The target is an SMI1/KNR4 family protein from Periweissella cryptocerci.

Target sequence: MDKYKFLSKYTLSDSKAIPVKNSRKLGEIRVPEYWLAILDEKDIEKKKNIVLNEWKKYVKVELRNTIQYLESFLKNIELFRVEDDVYLLYTIESYQTNKTMYYAGGNPLTIHRDMNDNLKALWGNIPIALRNFYEKLHDGFYYYPSQSMGLDKMLNIESMDDVELPLNIEPKINIQNTYNFLSTGSGSYVTLDITNDENVKTMIWLKDFEPMLDLEFWDAIDEYYYIGFDE

Starting nanobody, numbered sequentially along the chain: QVQLQESGGGLVQAGGSLRLSCAASGRVNSILGIGWYRQAPGKERELVATILLNIYIRYADSVRGRFTIARDNAKNTVYLQMNSLNPEDTAVYYCNALRLSVEEAEIYEYWGQGTQVTVSS

Predicted starting complex, target first:
């Protein structure tokens, strides 16, 4: 199946995923400068260096294993658009299975358009590396067909009080200020309680388990990327 | 798609030690969690210890401080070191793995065949 026919199959509302091959195809849509550098570059290895150098500016330590995987197994990077939204498409070849995994990185210049109003009020409490990721690198980075297995696009980030929860929640967290930044698509989440910028708490929700507390956010995100890439 | 092979069970006297091994093969990189459950005669299967996301270790209260779970990623093997064993630890011990399927958005569960541990007084 043609790549963009495949991506369109998994695009909502009968919209089509269309490659962006030059800047005229962007119209009035603004994208980061490093996206324009990728668009103007023809050498695949140079495109990979451009994008991975940008990752290293913001999440070099936090997503070390993710970056190392991409250095070895990212096969192509290109721009595509769905209506007025533009993405970077990451073509990743799974090391174990040789399957092609399509991940999308959203346009960081549009996150404030899609941000939940309560999250806007708490955005300053988000740890700096995560704010920089969303504001400068990507509006999420996730497995495109299911929109899962990675940092979610801002439009899909919701408070956990909008999610059906186990009856006996014992952790001392503020559910209203606990936001899901990653979903696996199978009822599992990585969340942050951002009530207080001095005591941001990570929680991992797994189906059939009590929520896990006192974890390092980026370690969980980095591991979920590895699992998702190597399907 | 994940195969689990337990070893290391047997008969041991109270106060003794045993080390169980579980070798995983197949799609081991997509394993979300791996660990041990046990089932004593006439009882339901219960959690003993798990490693989730390679970063979170969980023990049943009844074994905390006596049992240690460890993973050797190079061998795709998880170990359960069981110290200060008592007769209540007598059970069939099962290796368990959770694999995340991205394409199907499901978590699949795999079980080994089990290995008998018998602790005599």
């Amino acid at each position: 199946m043609d790549k963009y026919k495949f991506l369109s199959k998994y695009t909502l509302s009968d919209s089509k995923a269309i490659p962006v091959k030059n800047s005229r195809k962007l119209g009035e849509i603004r994208v980061p400068e490093y996206w324009l550098a990728i668009l103007d570059e023809k050498d695949i290895e140079k495109k990979k260096n451009i994008v991975l150098n940008e990752w290293k500016k913001y999440v070099k330590v936090e997503l070390r294993n993710t970056i190392q995987y991409l250095e070895s197994f990212l096969k192509n990077i290109e721009l595509f658009r769905v209506e007025d939204d533009v993405y970077l498409l990451y073509t990743i070849e799974s090391y174990q299975t040789n399957k092609t995994m399509y991940y999308a990185g959203g346009n960081p210049l549009t996150i404030h358009r899609d941000m939940n109003d309560n999250l806007k009020a708490l955005w300053g409490n988000i740890p700096i590396a995560l704010r920089n990721f969303y504001e400068k690198l990507h509006d999420g980075f996730y497995y495109y067909p299911s929109q899962s297995m990675g940092l979610d696009k801002m439009l899909n980030i919701e408070s956990m009080d909008d999610v059906e929860l186990p009856l006996n929640i014992e952790p001392k967290i503020n559910i209203q200020n606990t936001y899901n930044f990653l979903s696996t698509g199978s009822g599992s989440y990585v969340t942050l309680d951002i009530t207080n910028d001095e005591n941001v708490k990570t929680m991992i929700w797994l189906k059939d388990f009590e929520p896990m507390l006192d974890l390092e956010f980026w370690d969980a995100i980095d591991e979920y990327y590895y699992i998702g890439f190597d399907e | 798609q994940v195969q689990l092979q337990e070893s290391g069970g047997g008969l041991v006297q109270a106060g003794g030690s045993l080390r169980l091994s579980c070798a995983a093969s197949g799609r081991v990189n997509s394993i979300l969690g791996i660990g041990w459950y046990r089932q004593a005669p006439g009882k339901e299967r219960e959690l003993v210890a798990t490693i989730l996301l390679n970063i979170y270790i969980r023990y049943a209260d009844s074994v905390r401080g006596r049992f240690t779970i460890a993973r050797d990623n190079a061998k795709n093997t998880v170990y359960l070191q069981m110290n200060s064993l008592n007769p209540e630890d007598t059970a069939v011990y099962y290796c368990n793995a959770l694999r995340l399927s991205v394409e199907e958005a499901e978590i699949y569960e795999y079980w080994g065949q089990g290995t008998q541990v018998t602790v005599s007084s």

The structures we discuss are computed, and every effect on binding is a prediction rather than a measurement.

## Design 1: N54->D and L100->A

We begin with two binder mutations. In CDR2, N54 hydrogen-bonds to target E223, and in CDR3, L100 rests against target M149, T184 and I227.

The pair ranks about level with the start, which remains the current lead. D54 has no stable partner and A100 keeps only target M149, so the lost contacts appear dispensable, or are offset by new ones elsewhere.

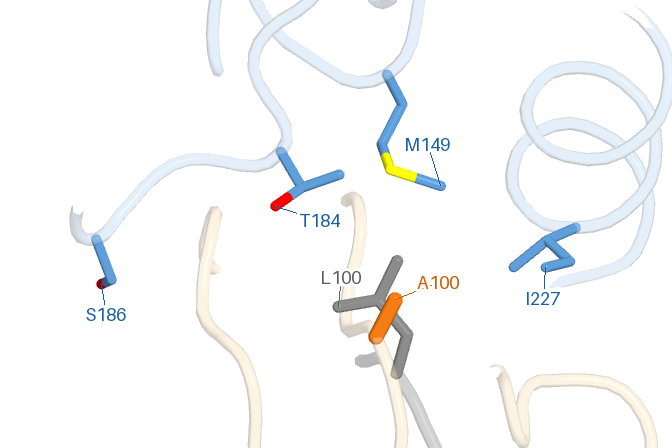
L100->A beside target M149, T184 and I227, with the old side chain gray, the new one orange and target residues blue. Here and below, any dashes link polar atoms that lie close in one sampled model; the discussion ignores those that don't recur across predictions.

## Design 2: L53->V

Binder L53, in CDR2, sits against target I204, E223 and Y224. What happens if we shorten it?

The mutation is predicted to improve binding, and this becomes the current lead. Valine keeps the same partners, while binder N54 settles against target E223. The more compact hydrophobic side chain probably fits better beside the target helix.

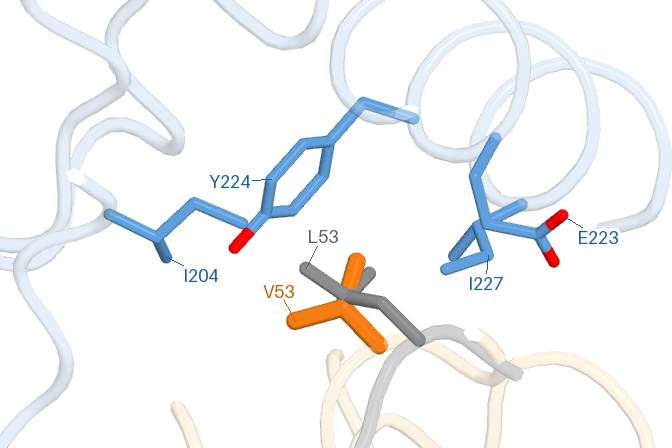
L53->V among target I204, E223, Y224 and I227.

## Design 3: L52->H

Next door, binder L52 touches a hydrophobic patch made of target L206, F209 and M212.

With histidine, predicted binding is essentially unchanged, and leucine stays. The ring reaches the same residues, suggesting that the patch has room for a different shape.

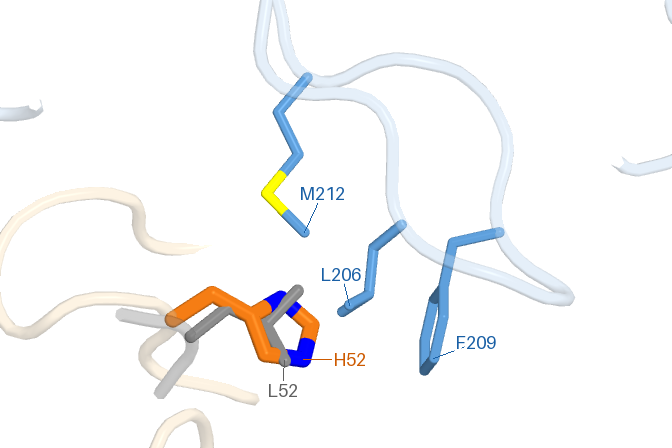
L52->H facing target L206, F209 and M212.

## Design 4: I107->Q

Over in CDR3, binder I107 leans on target S186.

Glutamine scores about the same and is not kept. It only grazes target S186, S188 and K207, so this position probably contributes little.

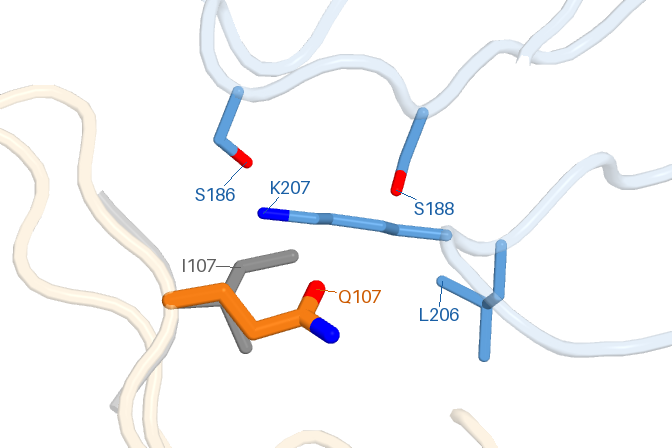
I107->Q near target S186, S188 and K207.

## Design 5: N29->G

Now consider CDR1, where binder N29 touches target Q96 and hydrogen-bonds to the backbone of target D230.

Removing the side chain hardly moves the ranking, and the current lead stands. Glycine just brushes target D230, so the asparagine's contacts seem optional.

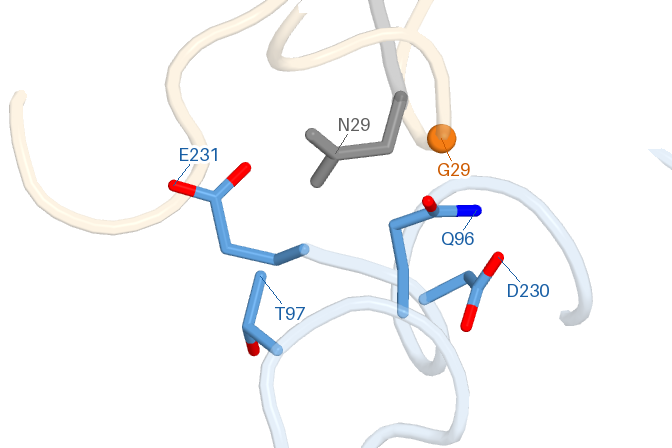
N29->G near target Q96 and D230.

## Design 6: L52->F and E109->Q

Binder L52 lies on target L206, F209 and M212, whereas binder E109, in CDR3, has no lasting contact.

Together, the mutations give a predicted gain, and both carry forward. F52 covers the same patch, binder R58 adds a hydrogen bond to the backbone of target P211, and Q109 remains unengaged. A larger nonpolar ring plausibly suits this surface, but we cannot separate that from the removal of a negative charge.

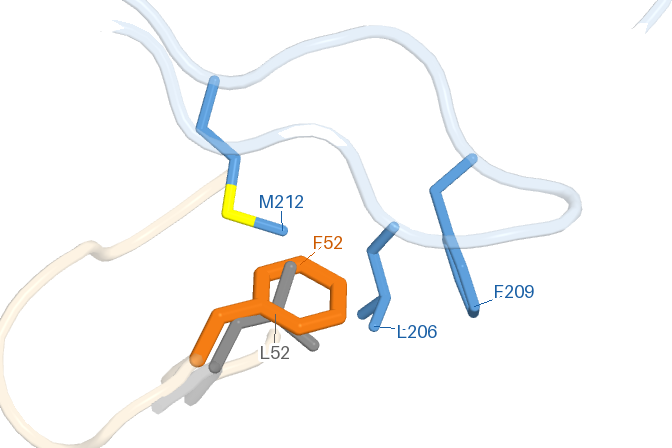
L52->F against target L206, F209 and M212.

## Design 7: R58->K and E103->D

Binder R58, in CDR2, hydrogen-bonds to the backbone of target E210 and P211. Binder E103, in CDR3, forms a salt bridge with target K99.

This design roughly ties with the current lead and is set aside. K58 loses those hydrogen bonds, while D103 keeps the bridge and adds a hydrogen bond to target Y143. A loss and a gain may be cancelling.

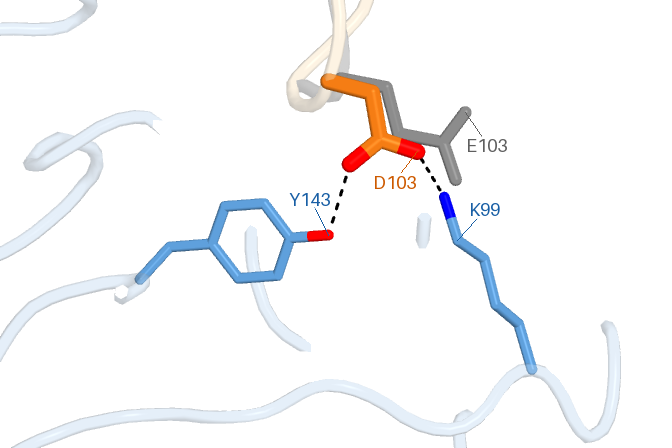
E103->D beside target K99 and Y143.

## Design 8: L98->D

Binder L98, in CDR3, rests against target F209.

Aspartate here is predicted to diminish binding sharply, so leucine stays. D98 finds no stable partner, and binder F52 also loses target F209. A short, charged side chain is probably a poor match for that aromatic surface.

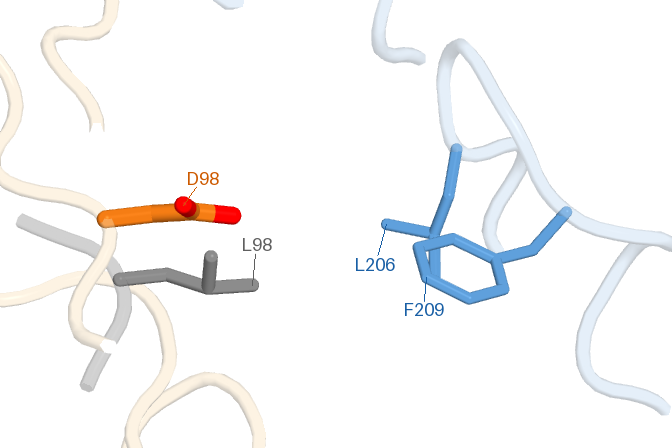
L98->D near target L206 and F209.

## Design 9: G33->S and V53->L

Binder G33, in CDR1, makes no regular contact, while binder V53 meets target I204, E223 and Y224.

The combination ranks lower and is dropped. S33 stays unengaged, L53 trades target I204 for A220, and binder F52 comes off target F209. Leucine may be displacing its neighbour, though serine could also contribute.

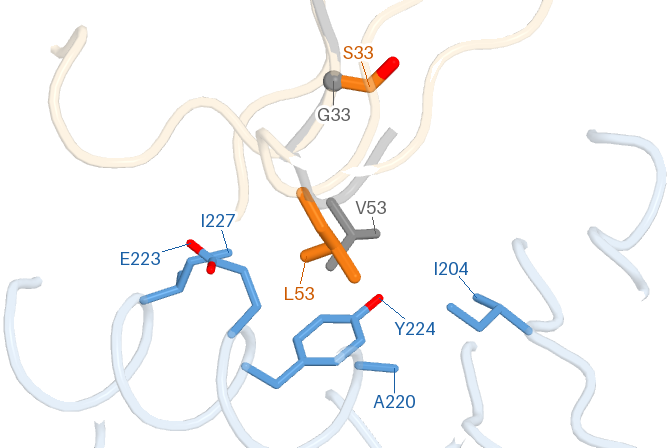
V53->L and G33->S, with target I204, A220, E223 and Y224.

## Design 10: Y56->L

In CDR2, binder Y56 spans target M212 and L215.

We see a large predicted loss, and tyrosine stays. Leucine reaches only target M212, and binder R58 loses its hydrogen bonds to the target backbone. The ring may both cover this loop and help position the arginine.

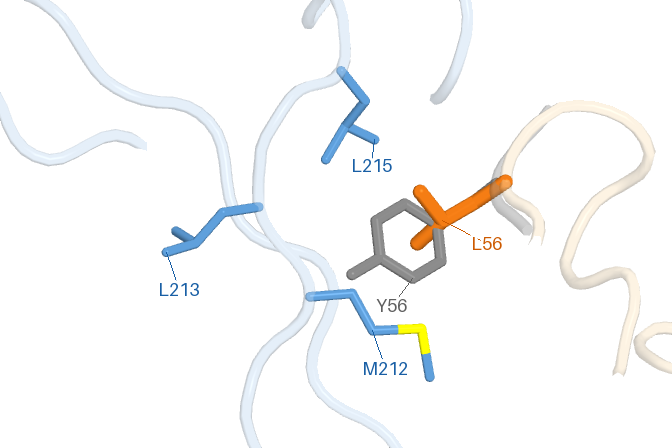
Y56->L beside target M212, L213 and L215.

## Design 11: N29->P

Back in CDR1, binder N29 still hydrogen-bonds to the backbone of target D230.

Proline makes no appreciable difference to the ranking and is not adopted, although it contacts target T97 and E231. As with glycine, the position looks tolerant.

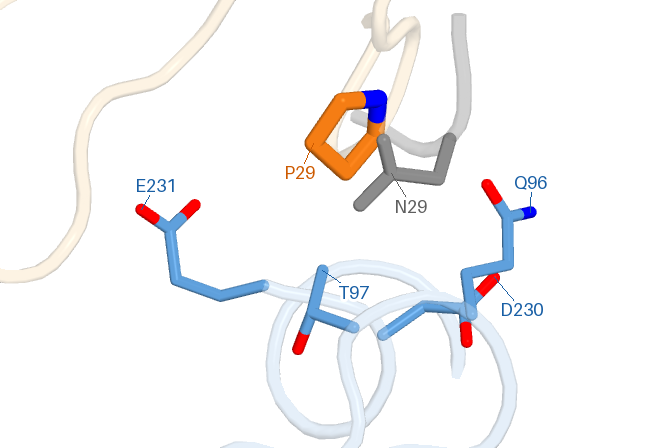
N29->P near target T97, D230 and E231.

## Design 12: V53->L and S101->N

Binder V53 sits among target I204, E223 and Y224, and binder S101, in CDR3, skims target E231.

This pair scores below the current lead and is discarded. N101 makes the same faint contact. L53 again swaps target I204 for A220, and binder F52 again leaves target F209. That repetition makes leucine the likelier cause.

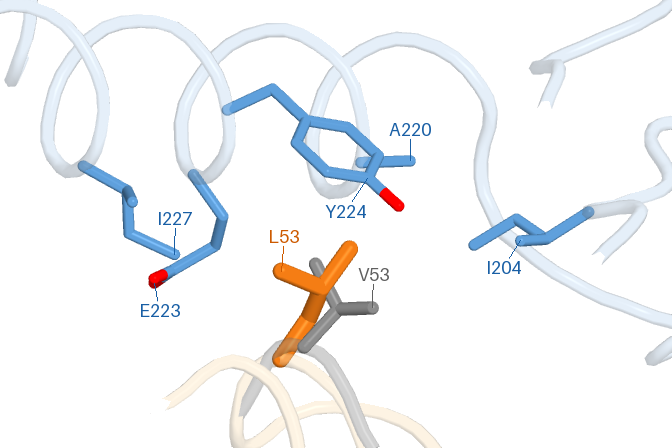
V53->L among target I204, A220, E223 and Y224.

## Design 13: L98->E

We return to binder L98 and its contact with target F209. Glutamate reaches further than aspartate, so how does it fare?

It is predicted to impair binding severely, and the current lead holds. E98 makes no lasting contact, and binder V53 and I55 lose hydrophobic partners. Since both acids behave alike, the trouble is probably charge in place of a nonpolar surface, more than length.

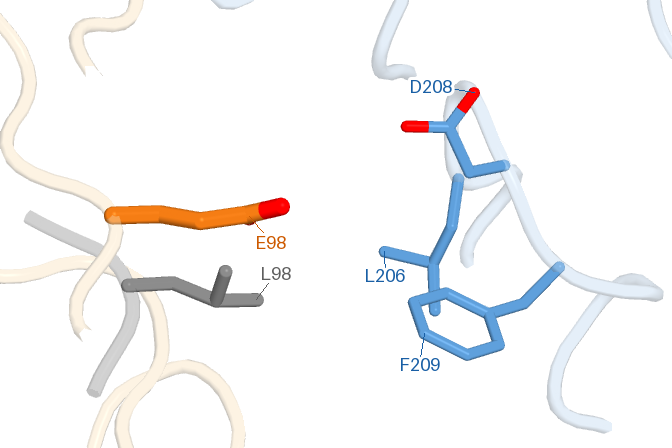
L98->E near target L206, D208 and F209.

## Design 14: S101->N and E103->D

Here two familiar CDR3 mutations meet. Binder S101 lightly touches target E231, and binder E103 pairs with target K99.

The combination is predicted to boost binding and becomes the current lead. N101 remains marginal, while D103 keeps the salt bridge and both touches and hydrogen-bonds to target Y143. Binder V102 shifts its backbone hydrogen bond from target E231 to S146. The shorter acid may seat the loop better, this time with binder R58 intact, but neither mutation is tested alone.

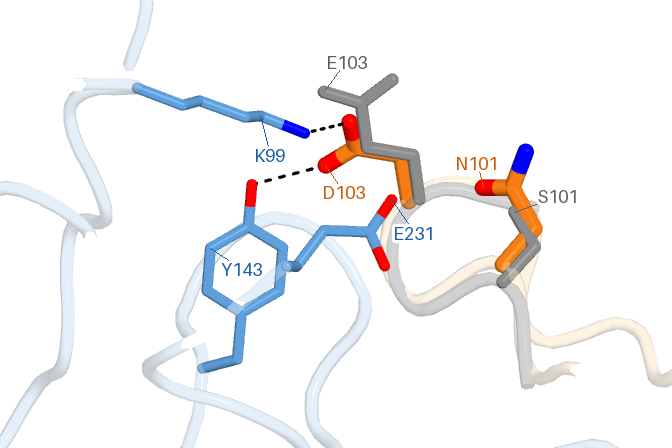
E103->D and S101->N, with target K99, Y143 and E231.

## Design 15: V53->A and I107->V

Both mutations trim a side chain. Binder V53 contacts target I204, E223 and Y224, while binder I107 now only brushes target S186, S188 and L206.

The design ranks far lower, and neither mutation is kept. A53 scarcely reaches target E223, V107 has no stable contact, and binder F52 shifts from target F209 toward I204 and Y224. Alanine probably leaves a gap, although the change at binder position 107 may add to the loss.

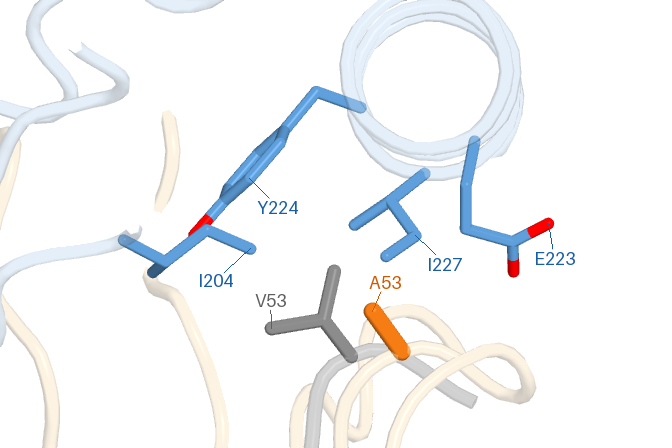
V53->A among target I204, E223, Y224 and I227.

## What this target wants

The best overall is design 14, which ranks far higher than the start and has a confidently predicted interface. It carries L52->F, L53->V, S101->N, E103->D and E109->Q.

Final sequence: QVQLQESGGGLVQAGGSLRLSCAASGRVNSILGIGWYRQAPGKERELVATIFVNIYIRYADSVRGRFTIARDNAKNTVYLQMNSLNPEDTAVYYCNALRLNVDEAEIYQYWGQGTQVTVSS

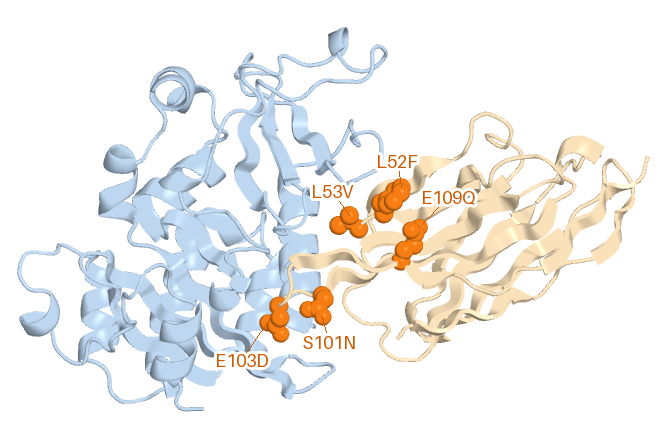
The final complex, with the target pale blue, the binder pale orange and side chains that differ from the start as orange spheres.

So what do the predictions favor? Above all, they favor a well-fitted hydrophobic core: binder L98 on target F209, aromatic Y56 across target M212 and L215, and a compact V53 against target I204 and Y224. Each of these preferences has a single mutation behind it.

From paired mutations, and so less certainly, they favor phenylalanine at binder position 52 over target L206, F209 and M212, and aspartate at 103 beside target K99 and Y143. Binder R58 also seems worth keeping for its hydrogen bonds to the target backbone. Binder position 29 tolerates glycine or proline, and 107 tolerates glutamine.

In the binder, the predictions argue against acids at 98, leucine at 56, and leucine or probably alanine at 53. Hydrophobic character alone appears insufficient on this target: the side chain also needs the size and shape to fit.